# Substitutions in an antibody Fv against sll1783

The target is the ABM domain of sll1783, an uncharacterized protein from Synechocystis sp. Its site is largely helical, with exposed hydrophobic side chains among polar and charged ones.

Target sequence: IVVAGNIKVKPDKKEEFIALSQTFIEPSRSEPGCISYSFYEDETEDNSFLFFEVWRNRAALDYHFQTPYFHEFVEKSPDLLAKPAEIKI

Starting Fv: VH: EVQLVQSGAEVKKPGSSVKVSCKASGGTFLKSYFSWVRQAPGQGLEWMGAILIFYDYTNYAQKFQGRVTITADESTSTAYMELSSLRSEDTAVYYCARFLYTKESRLYWGQGTLVTVSS VL: NFMLTQPHSVSESPGKTVTISCTRSSGSFEDDGAQWYQQRPGSAPTTVIYEGSKRPSGVPDRFSGSIDSSSNSASLTISGLKTEDEADYYCQSFDRPAGSAVFGGGTKLTVL

Here is the predicted structure of the unmutated complex.
């Protein structure tokens, strides 16, 4: 299962968003169900980011969505975004 | 203040469908996980499914898979649960419950919606 | 994937202390958490304990929760019982791989 999240952050919140996001990368990659988990910045469009995630199956994704670091991301990230995230699963 | 207001009671015939709404106020709607829980007369609480608003991602209990559809409309801050192919055993009070992603992560409950199938 | 088992009923006198148990058949309460809900007759449930032992704002401190990892059980303790505490109480835990919630069968508390 592929999850692609396109995110545009508020200009004054870019550093905060990067710091928040970096706390989730290693724990997510350590999950048994995670095939890959990547965080990219778009060098052609300011304050634009991509989460690109590959999960073994739906159970793996369900587990990920119930982790403490995922809960923190949903708690904090919406206040940092310039517009709603565009997420495809 | 977090509040959940559900649509009114419904009487349905077997084989039909029902769609219950749950309008949320307070907090950021995008930071919501809405569960639907039902309670048949004299019985306990039974989890039916949920929607994670941030990801538009749904989970359904195996018992209801294929009959339940959970949706949301961010523009109206409303979650919906639709149950199809109704049977008399589906007569119950249907609750929406909101998990709001904040430091105090607890469940807030709607007032419930009585759905009566046949009689 | 697992069951939560509660006693059907408990009773105790006003001013006394009661403990309601909830045993999880597999997995871990410690890992997946335990929630407790109070439901008075004719009313919607309300949360009295979350994450094993935490109280929401507005819940009296005479309500407390704990988890015993060795017996894989959760407990709701109500001290200084009041007649208004007469209600049904449900424990709940998460099935994290299934992305679902599981409820206990409920316990009717009678305050005599």
């Amino acid at each position: 299962i592929v999850v692609a999240g396109n995110i545009k952050v508020k200009p004054d919140k870019k550093e905060e968003f990067i710091a928040l996001s970096q706390t989730f990368i290693e724990p997510s990659r350590s999950e048994p169900g995670c095939i890959s988990y990547s965080f990219y910045e778009d060098e052609t469009e300011d304050n634009s980011f991509l989460f690109f995630e590959v999960w073994r199956n739906r159970a793996a994704l369900d587990y990920h969505f119930q982790t403490p670091y995922f809960h923190e991301f949903v708690e904090k990230s919406p206040d940092l975004l310039a517009k709603p995230a565009e997420i495809k699963i | 203040e977090v509040q959940l207001v559900q649509s009114g009671a419904e009487v349905k015939k077997p084989g039909s469908s029902v769609k219950v709404s749950c309008k949320a106020s307070g907090g950021t709607f995008l930071k919501s996980y809405f569960s639907w829980v039902r309670q048949a007369p004299g019985q306990g609480l039974e989890w039916m499914g949920a929607i994670l608003i941030f990801y538009d991602y749904t989970n359904y209990a195996q018992k209801f898979q294929g009959r339940v559809t959970i949706t949301a409309d961010e523009s109206t801050s409303t979650a919906y649960m639709e149950l199809s192919s109704l049977r008399s055993e589906d007569t119950a009070v249907y609750y929406c419950a909101r998990f709001l992603y904040t430091k105090e992560s607890r469940l807030y409950w709607g007032q419930g919606t009585l759905v009566t199938v046949s009689s | 994937n697992f069951m939560l088992t509660q006693p059907h009923s408990v009773s105790e006198s006003p001013g006394k202390t009661v403990t309601i148990s909830c045993t999880r058949s597999s997995g871990s309460f410690e890992d997946d958490g335990a929630q407790w809900y109070q439901q008075r007759p004719g009313s919607a449930p309300t949360t009295v304990i979350y994450e094993g032992s935490k109280r929401p704002s507005g819940v009296p401190d005479r309500f407390s929760g704990s988890i015993d990892s060795s017996s894989n059980s959760a407990s709701l303790t109500i001290s200084g019982l009041k007649t208004e505490d007469e209600a049904d109480y449900y424990c709940q835990s998460f099935d994290r791989p299934a992305g679902s919630a599981v409820f206990g069968g409920g316990t009717k508390l009678t305050v005599l």

H: and L: mark the binder's heavy and light chains, and unprefixed residues belong to the target. Numbering runs sequentially along each chain and follows no antibody scheme. All structures and binding outcomes here come from computation, not experiment.

Each trial modifies the baseline, the best design so far, and is compared with it. Substitutions carry forward only where stated.

## Trial 1: H:Y101F

What happens when H:Y101F removes a hydroxyl from CDR-H3?

Prediction: The variant is less likely to bind, by the model. Either ring lies against H71, V74 and E75. Elsewhere, H:F99 loses H71 while H:F54 gains A85, so the hydroxyl may influence how the loop sits.

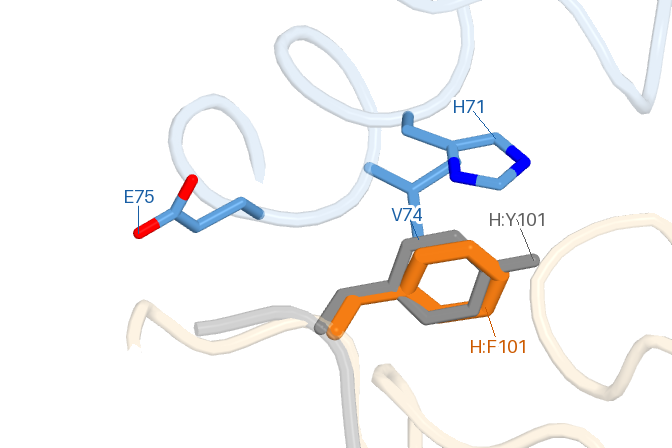
H:Y101F, with the old side chain gray, the new one orange, and target H71, V74 and E75 blue. In every panel, a dashed line is a polar contact in that particular model; the text follows the consensus of the predictions, so the two can differ.

## Trial 2: L:G99H

How does CDR-L3 respond to the ring added by L:G99H?

Prediction: A large predicted loss follows. The glycine just grazes D62 and Q66, and the histidine variant cannot be placed reliably. The ring may lack room, or the loop may need glycine's backbone freedom.

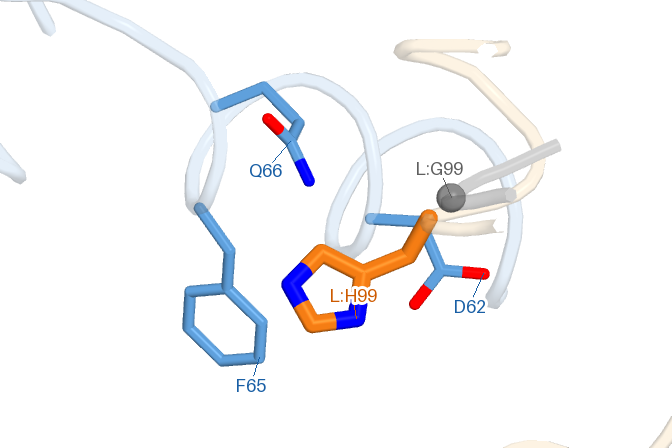
L:G99H beside target D62, F65 and Q66.

## Trial 3: H:Y101F and L:S100A

What if H:Y101F and L:S100A strip a hydroxyl from each CDR3?

Prediction: This is expected to be a weaker binder. H:F101 keeps the tyrosine's partners, but L:A100 gives up serine's faint touch on Q66. Although H:F54 gains L81 and A85, H:F99 again loses H71, and H:N59 loses its hydrogen bond to D62.

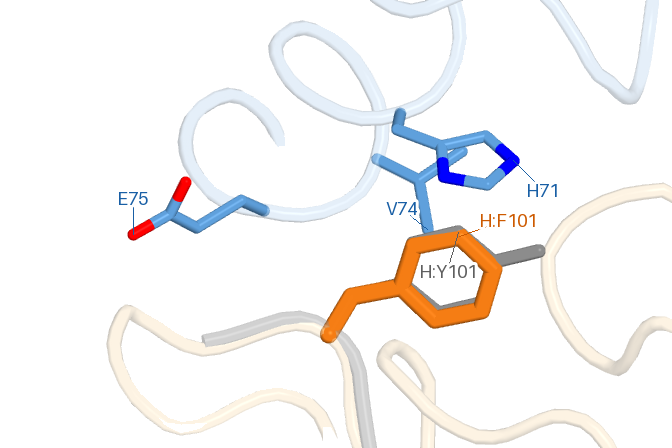
H:Y101F with target H71, V74 and E75.

## Trial 4: H:K31H, H:T102K and L:A98K

How does H:K31H in CDR-H1 fare with H:T102K and L:A98K in the CDR3 loops?

Prediction: By the model, binding is far less likely. H:K31 forms a salt bridge with D79 and a hydrogen bond to the E75 backbone, which a shorter, mostly neutral histidine would struggle to keep. H:T102 only brushes E75, and L:A98 likewise D62. No dependable complex emerges, and the blame cannot be divided.

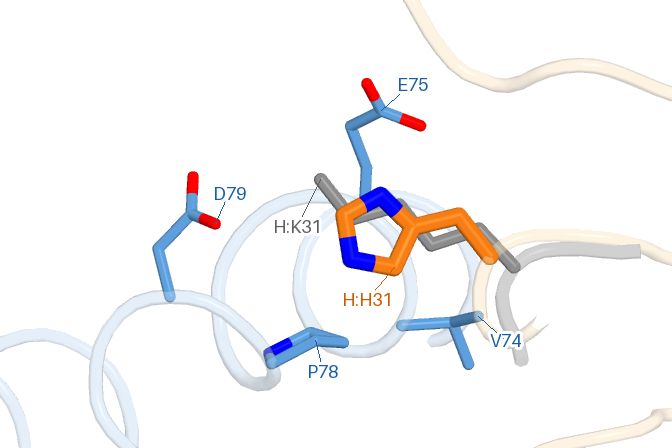
H:K31H near target V74, E75, P78 and D79.

## Trial 5: H:L30V, H:F54V and H:K103R

What comes of changing each heavy-chain CDR with H:L30V, H:F54V and H:K103R?

Prediction: The predicted loss is large. In the baseline, H:L30 rests on P78, H:F54 nestles among F73, P78 and I87, and the H:K103 backbone hydrogen-bonds to E75. The variant's placement is uncertain, but the smaller valines may leave that hydrophobic surface poorly covered.

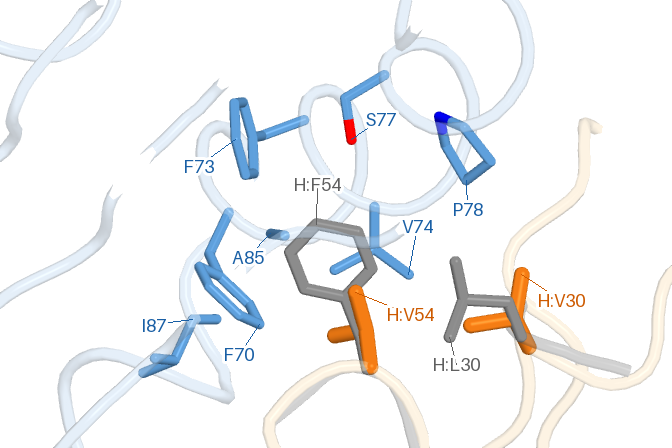
H:F54V and H:L30V amid target F73, V74, P78 and I87.

## Trial 6: H:Y57L, L:R96N and L:A98H

What is the effect of H:Y57L in CDR-H2 with L:R96N and L:A98H in CDR-L3?

Prediction: A much weaker binder is expected. H:Y57 hydrogen-bonds to R58 and D62 while lying against L61, F65 and I89, and leucine's side chain could supply only the nonpolar part. L:R96, bonded to the Q66 backbone, and the peripheral L:A98 also change. Without a trustworthy structure, the cause stays open.

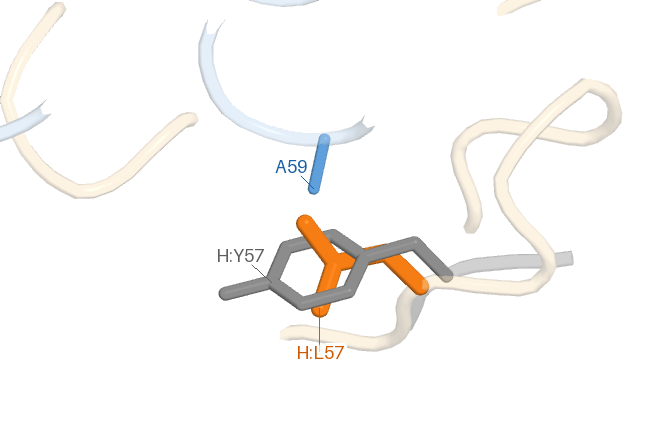
H:Y57L near target A59, with the old binder laid onto the new pose.

## Trial 7: H:F99S

What follows when H:F99S swaps a CDR-H3 ring for a small polar group?

Prediction: The Fv is far less likely to bind, by the model. H:F99 leans on H71, and the serine variant finds no clear binding position. Other variants lose that contact at less cost, so the ring probably also supports the loop.

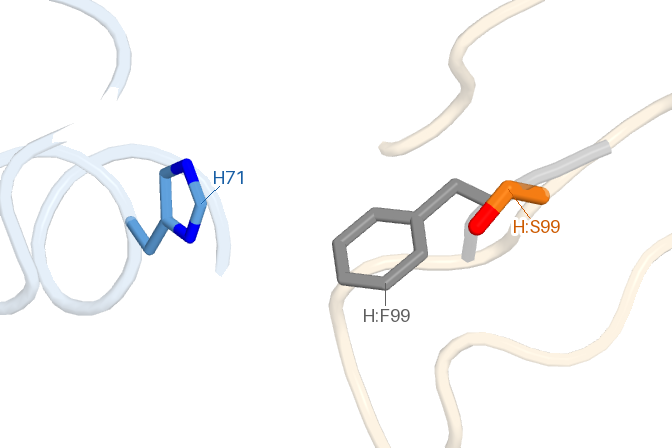
H:F99S next to target H71.

## Trial 8: H:Y55L

How does trading an aromatic side chain for an aliphatic one, H:Y55L, affect CDR-H2?

Prediction: Expected binding is about the same. Leucine meets F65, F70 and I87 just as tyrosine does, suggesting that this patch needs hydrophobic bulk more than a ring or hydroxyl.

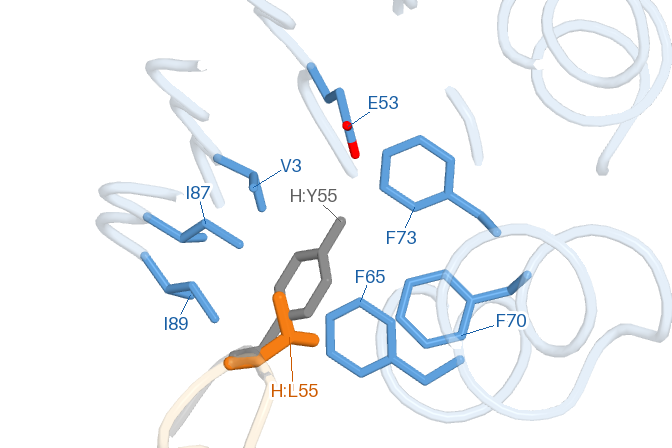
H:Y55L among target F65, F70, F73 and I87.

## Trial 9: H:Y101F, H:S105K and L:P97S

What if H:Y101F and H:S105K in CDR-H3 accompany L:P97S in CDR-L3?

Prediction: A slight predicted gain makes this the new baseline. H:F101 retains H71, V74 and E75. H:K105 just reaches H71, where serine had no stable contact, and L:S97 skims A59 and D62 but drops proline's touch on Y63. H:F54 gains L81, while H:F99 loses H71 and L:R96 its hydrogen bond to Q66. Since H:Y101F alone is unfavorable, one or both companions presumably compensate, though the contacts do not show how.

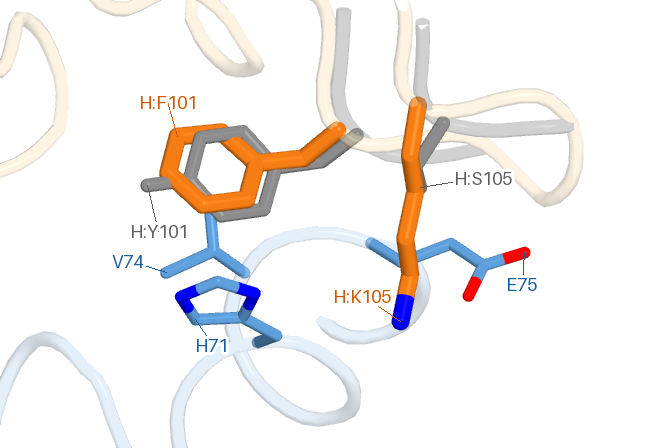
H:Y101F and H:S105K with target H71, V74 and E75.

## Trial 10: H:F101Y and L:R96T

What happens when H:F101Y restores the hydroxyl and L:R96T removes a CDR-L3 charge?

Prediction: The model sees little change. H:Y101 holds H71 and V74 but not E75, and L:T96 adds Y63 to the arginine's Q66 contact. H:F54 exchanges L81 for V74, and H:L30 leaves P78. These shifts may offset one another.

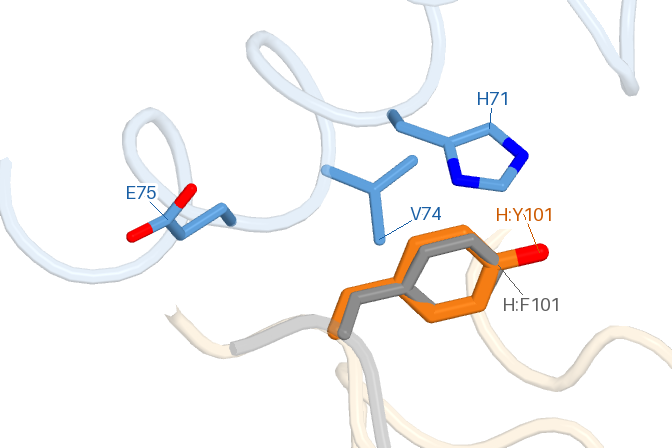
H:F101Y beside target H71, V74 and E75.

## Trial 11: H:T102R

What does the positive charge of H:T102R do in CDR-H3?

Prediction: Binding is about as likely as before, by the model. Arginine, like threonine, only grazes E75 and forms no salt bridge. New contacts from H:F99 to H71 and L:R96 to Y63 bring no evident benefit.

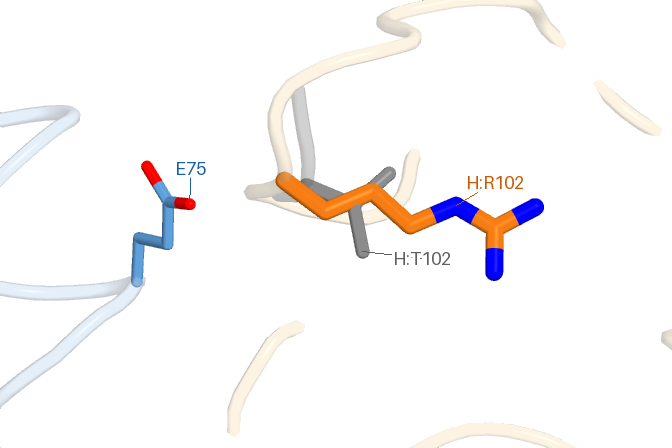
H:T102R near target E75.

## Trial 12: H:K31A, H:F101Y and H:T102K

How does H:K31A in CDR-H1 combine with H:F101Y and H:T102K in CDR-H3?

Prediction: The result is a large predicted loss. H:A31 touches V74 and E75 but lacks lysine's salt bridge and hydrogen bond. The interface shifts: H:Y101 leaves V74 and reaches P68 and E72, the H:Y101 and H:K102 backbones bond to E75, and H:Y33 engages Q66 and H71. Meanwhile H:F54 loses F73 and L81. The new contacts apparently cannot replace the old.

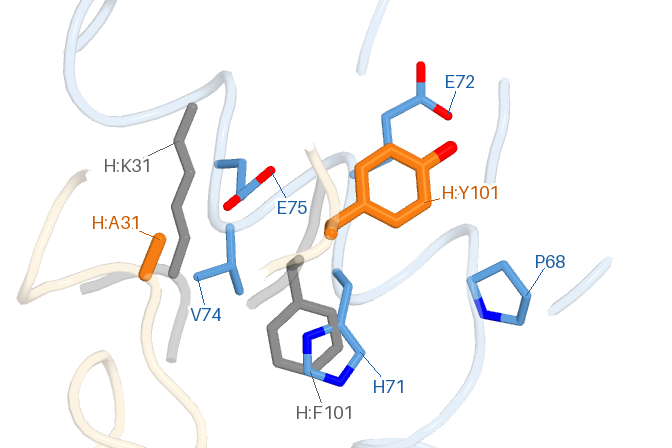
H:F101Y and H:K31A with target P68, H71, E72, V74 and E75, the old binder overlaid on the new pose.

## Trial 13: H:L30W and H:Y57Q

What if H:L30W adds an aromatic group to CDR-H1 while H:Y57Q takes one from CDR-H2?

Prediction: This is expected to be a far weaker binder. Its bound arrangement is unresolved. Tryptophan may crowd P78, where leucine fits, or glutamine may fail to cover L61, F65 and I89 as tyrosine does.

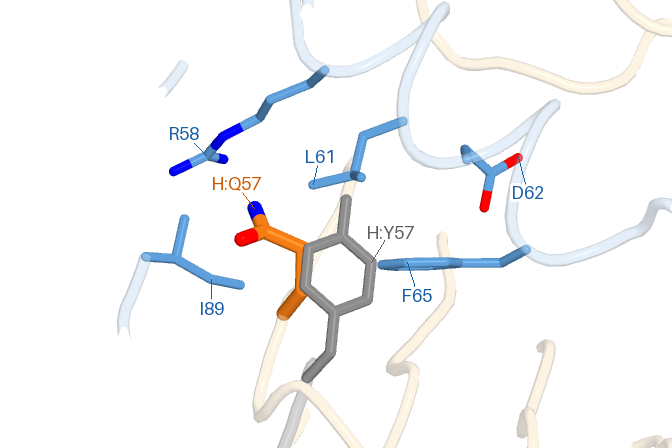
H:Y57Q amid target R58, L61, D62, F65 and I89.

## Trial 14: L:A101F

How does CDR-L3 respond to the ring added by L:A101F?

Prediction: The predicted gain is large, and L:A101F joins the baseline. Alanine has no lasting target contact, whereas phenylalanine reaches Q66, which L:R96 releases. H:F99 regains H71, the H:K103 backbone bonds to E75, and H:N59 trades its hydrogen bond to R58 for contact with D62. A flat ring suits glutamine's planar amide, and this one may also steady neighboring loops.

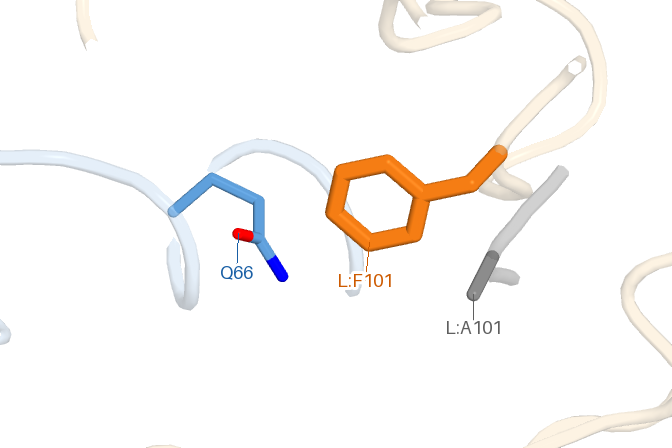
L:A101F next to target Q66.

## Trial 15: H:L30I and H:Y33K

What comes of pairing H:L30I with H:Y33K in CDR-H1?

Prediction: The variant is slightly more likely to bind, by the model, and becomes the baseline. Isoleucine keeps leucine's contact with P78, and lysine brushes Q66 as tyrosine did. These contacts do not explain the gain.

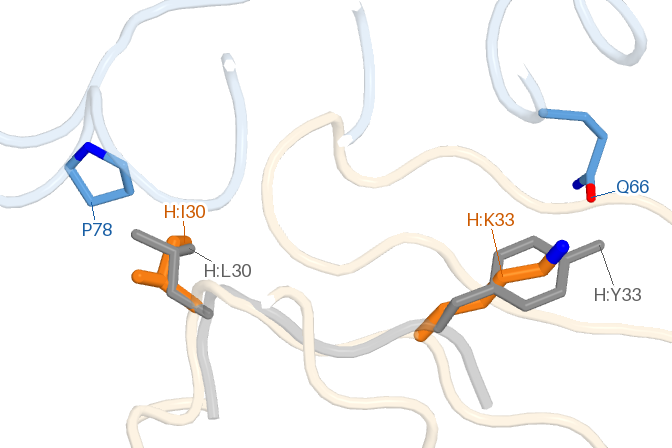
H:L30I and H:Y33K with target Q66 and P78.

## Trial 16: H:K31H, H:L52E and H:F101Y

How do H:K31H, H:L52E and H:F101Y act together across the heavy-chain CDRs?

Prediction: Much weaker binding is expected. The complex cannot be modelled with confidence. Glutamate puts a charge where H:L52 meets F65 and F70, probably a costly burial, and histidine endangers the salt bridge from H:K31 to D79. The added hydroxyl near H71 and V74 seems milder, but no substitution is isolated.

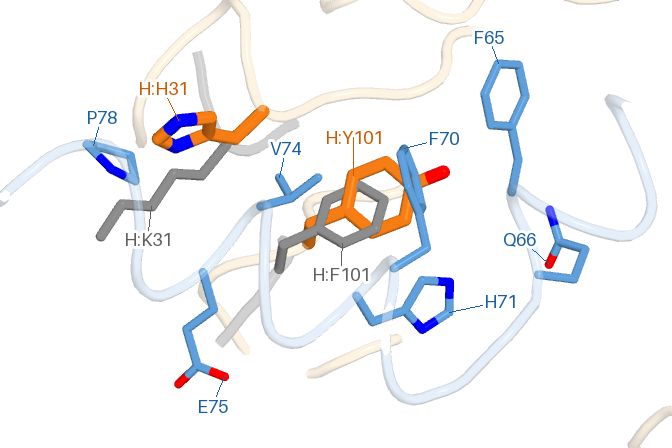
H:F101Y and H:K31H near target H71, V74, E75 and P78.

## Trial 17: L:A98T

What does L:A98T, a small polar addition to CDR-L3, do?

Prediction: There is no clear predicted gain or loss. Alanine skims A59 and D62, and threonine only D62. L:R96 gains a backbone hydrogen bond with Y63, perhaps balanced by H:K103 losing its bond to E75 and L:F94 leaving D62 and Y63.

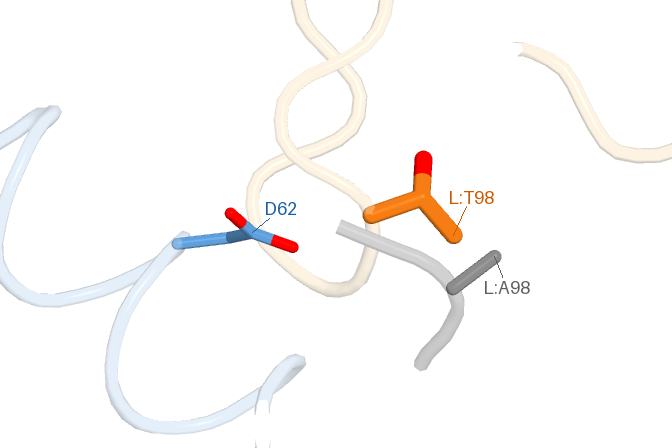
L:A98T beside target D62.

## Trial 18: H:T58A

What happens when H:T58A trims a CDR-H2 side chain?

Prediction: Modelled binding holds about level. Threonine's backbone hydrogen bond to R58 gives way to a faint touch, H:Y57 no longer rests against R58, and H:T102 loses its backbone bond to H71. These interactions appear dispensable here.

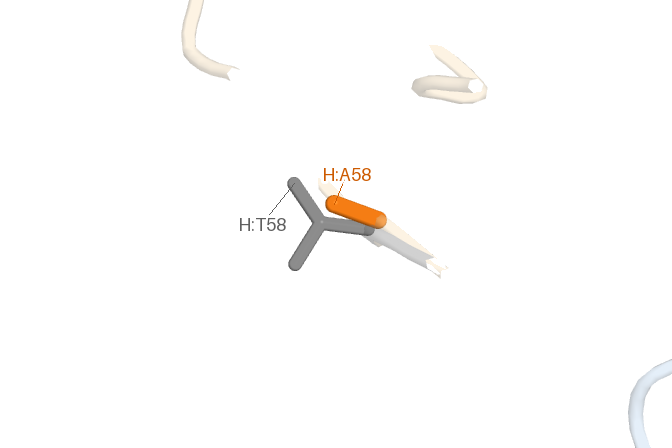
H:T58A, with no target residue close enough to be drawn.

## Trial 19: H:T58D, H:T102Y and L:F94T

What is the effect of H:T58D in CDR-H2, H:T102Y in CDR-H3 and L:F94T in CDR-L3?

Prediction: A binder of similar strength is expected. H:D58 keeps the backbone bond to R58, and H:Y102 exchanges a backbone bond to H71 for contact with E75. L:T94 retains Q66 but not D62 or Y63, and H:F54 loses P78 and I87. A new salt bridge from H:K105 to E75 may compensate.

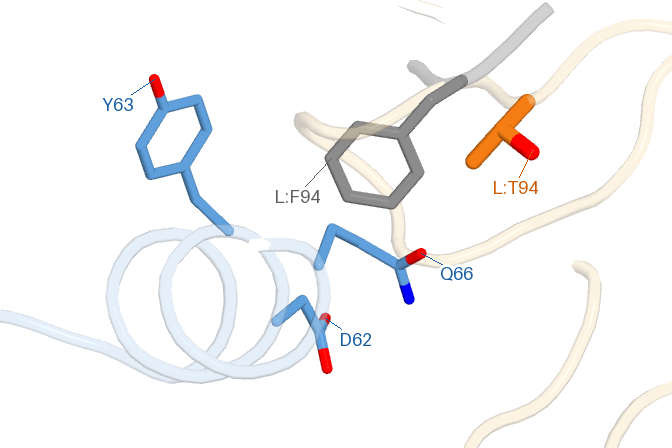
L:F94T with target D62, Y63 and Q66.

## H:L30I, H:Y33K, H:Y101F, H:S105K, L:P97S and L:A101F together

The best design overall is the baseline from trial 15, which carries these substitutions and is expected to be a far stronger binder than the starting Fv.

Final Fv: VH: EVQLVQSGAEVKKPGSSVKVSCKASGGTFIKSKFSWVRQAPGQGLEWMGAILIFYDYTNYAQKFQGRVTITADESTSTAYMELSSLRSEDTAVYYCARFLFTKEKRLYWGQGTLVTVSS VL: NFMLTQPHSVSESPGKTVTISCTRSSGSFEDDGAQWYQQRPGSAPTTVIYEGSKRPSGVPDRFSGSIDSSSNSASLTISGLKTEDEADYYCQSFDRSAGSFVFGGGTKLTVL

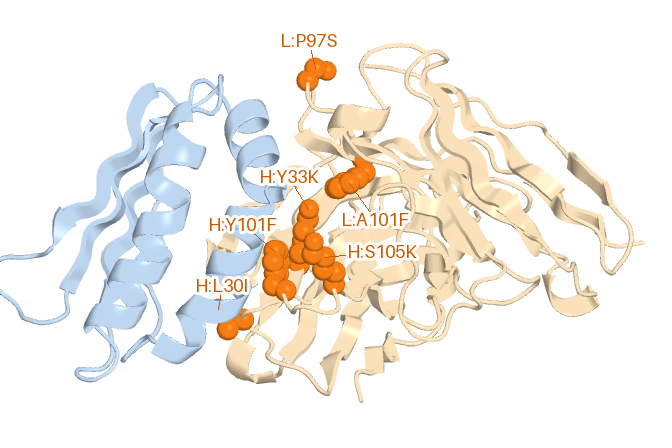
The whole final complex, with the target pale blue, the binder pale orange, and side chains that differ from the start as orange spheres.

## What this target wants from a binder

The predictions favor a hydrophobic CDR-H2: H:L52 against F65 and F70, tyrosine or leucine at H:55, and H:F54 among F73, P78 and I87. H:Y57 combines nonpolar coverage with hydrogen bonds to R58 and D62. In CDR-H1, they favor leucine or isoleucine at H:30 against P78, and H:K31 facing E75 and D79. Except at H:55, these preferences rest on contacts and combined substitutions.

Single substitutions support phenylalanine at L:101 against Q66, phenylalanine at H:99 by H71, and glycine at L:99. An aromatic ring at H:101 covers H71 and V74, with the choice of tyrosine or phenylalanine depending on context. H:58, H:102 and L:98 tolerate some variation.

The predictions argue against bulk at L:99 or a small polar residue at H:99 and, less directly, against a charge at H:52 or giving up H:K31, H:F54 or H:Y57.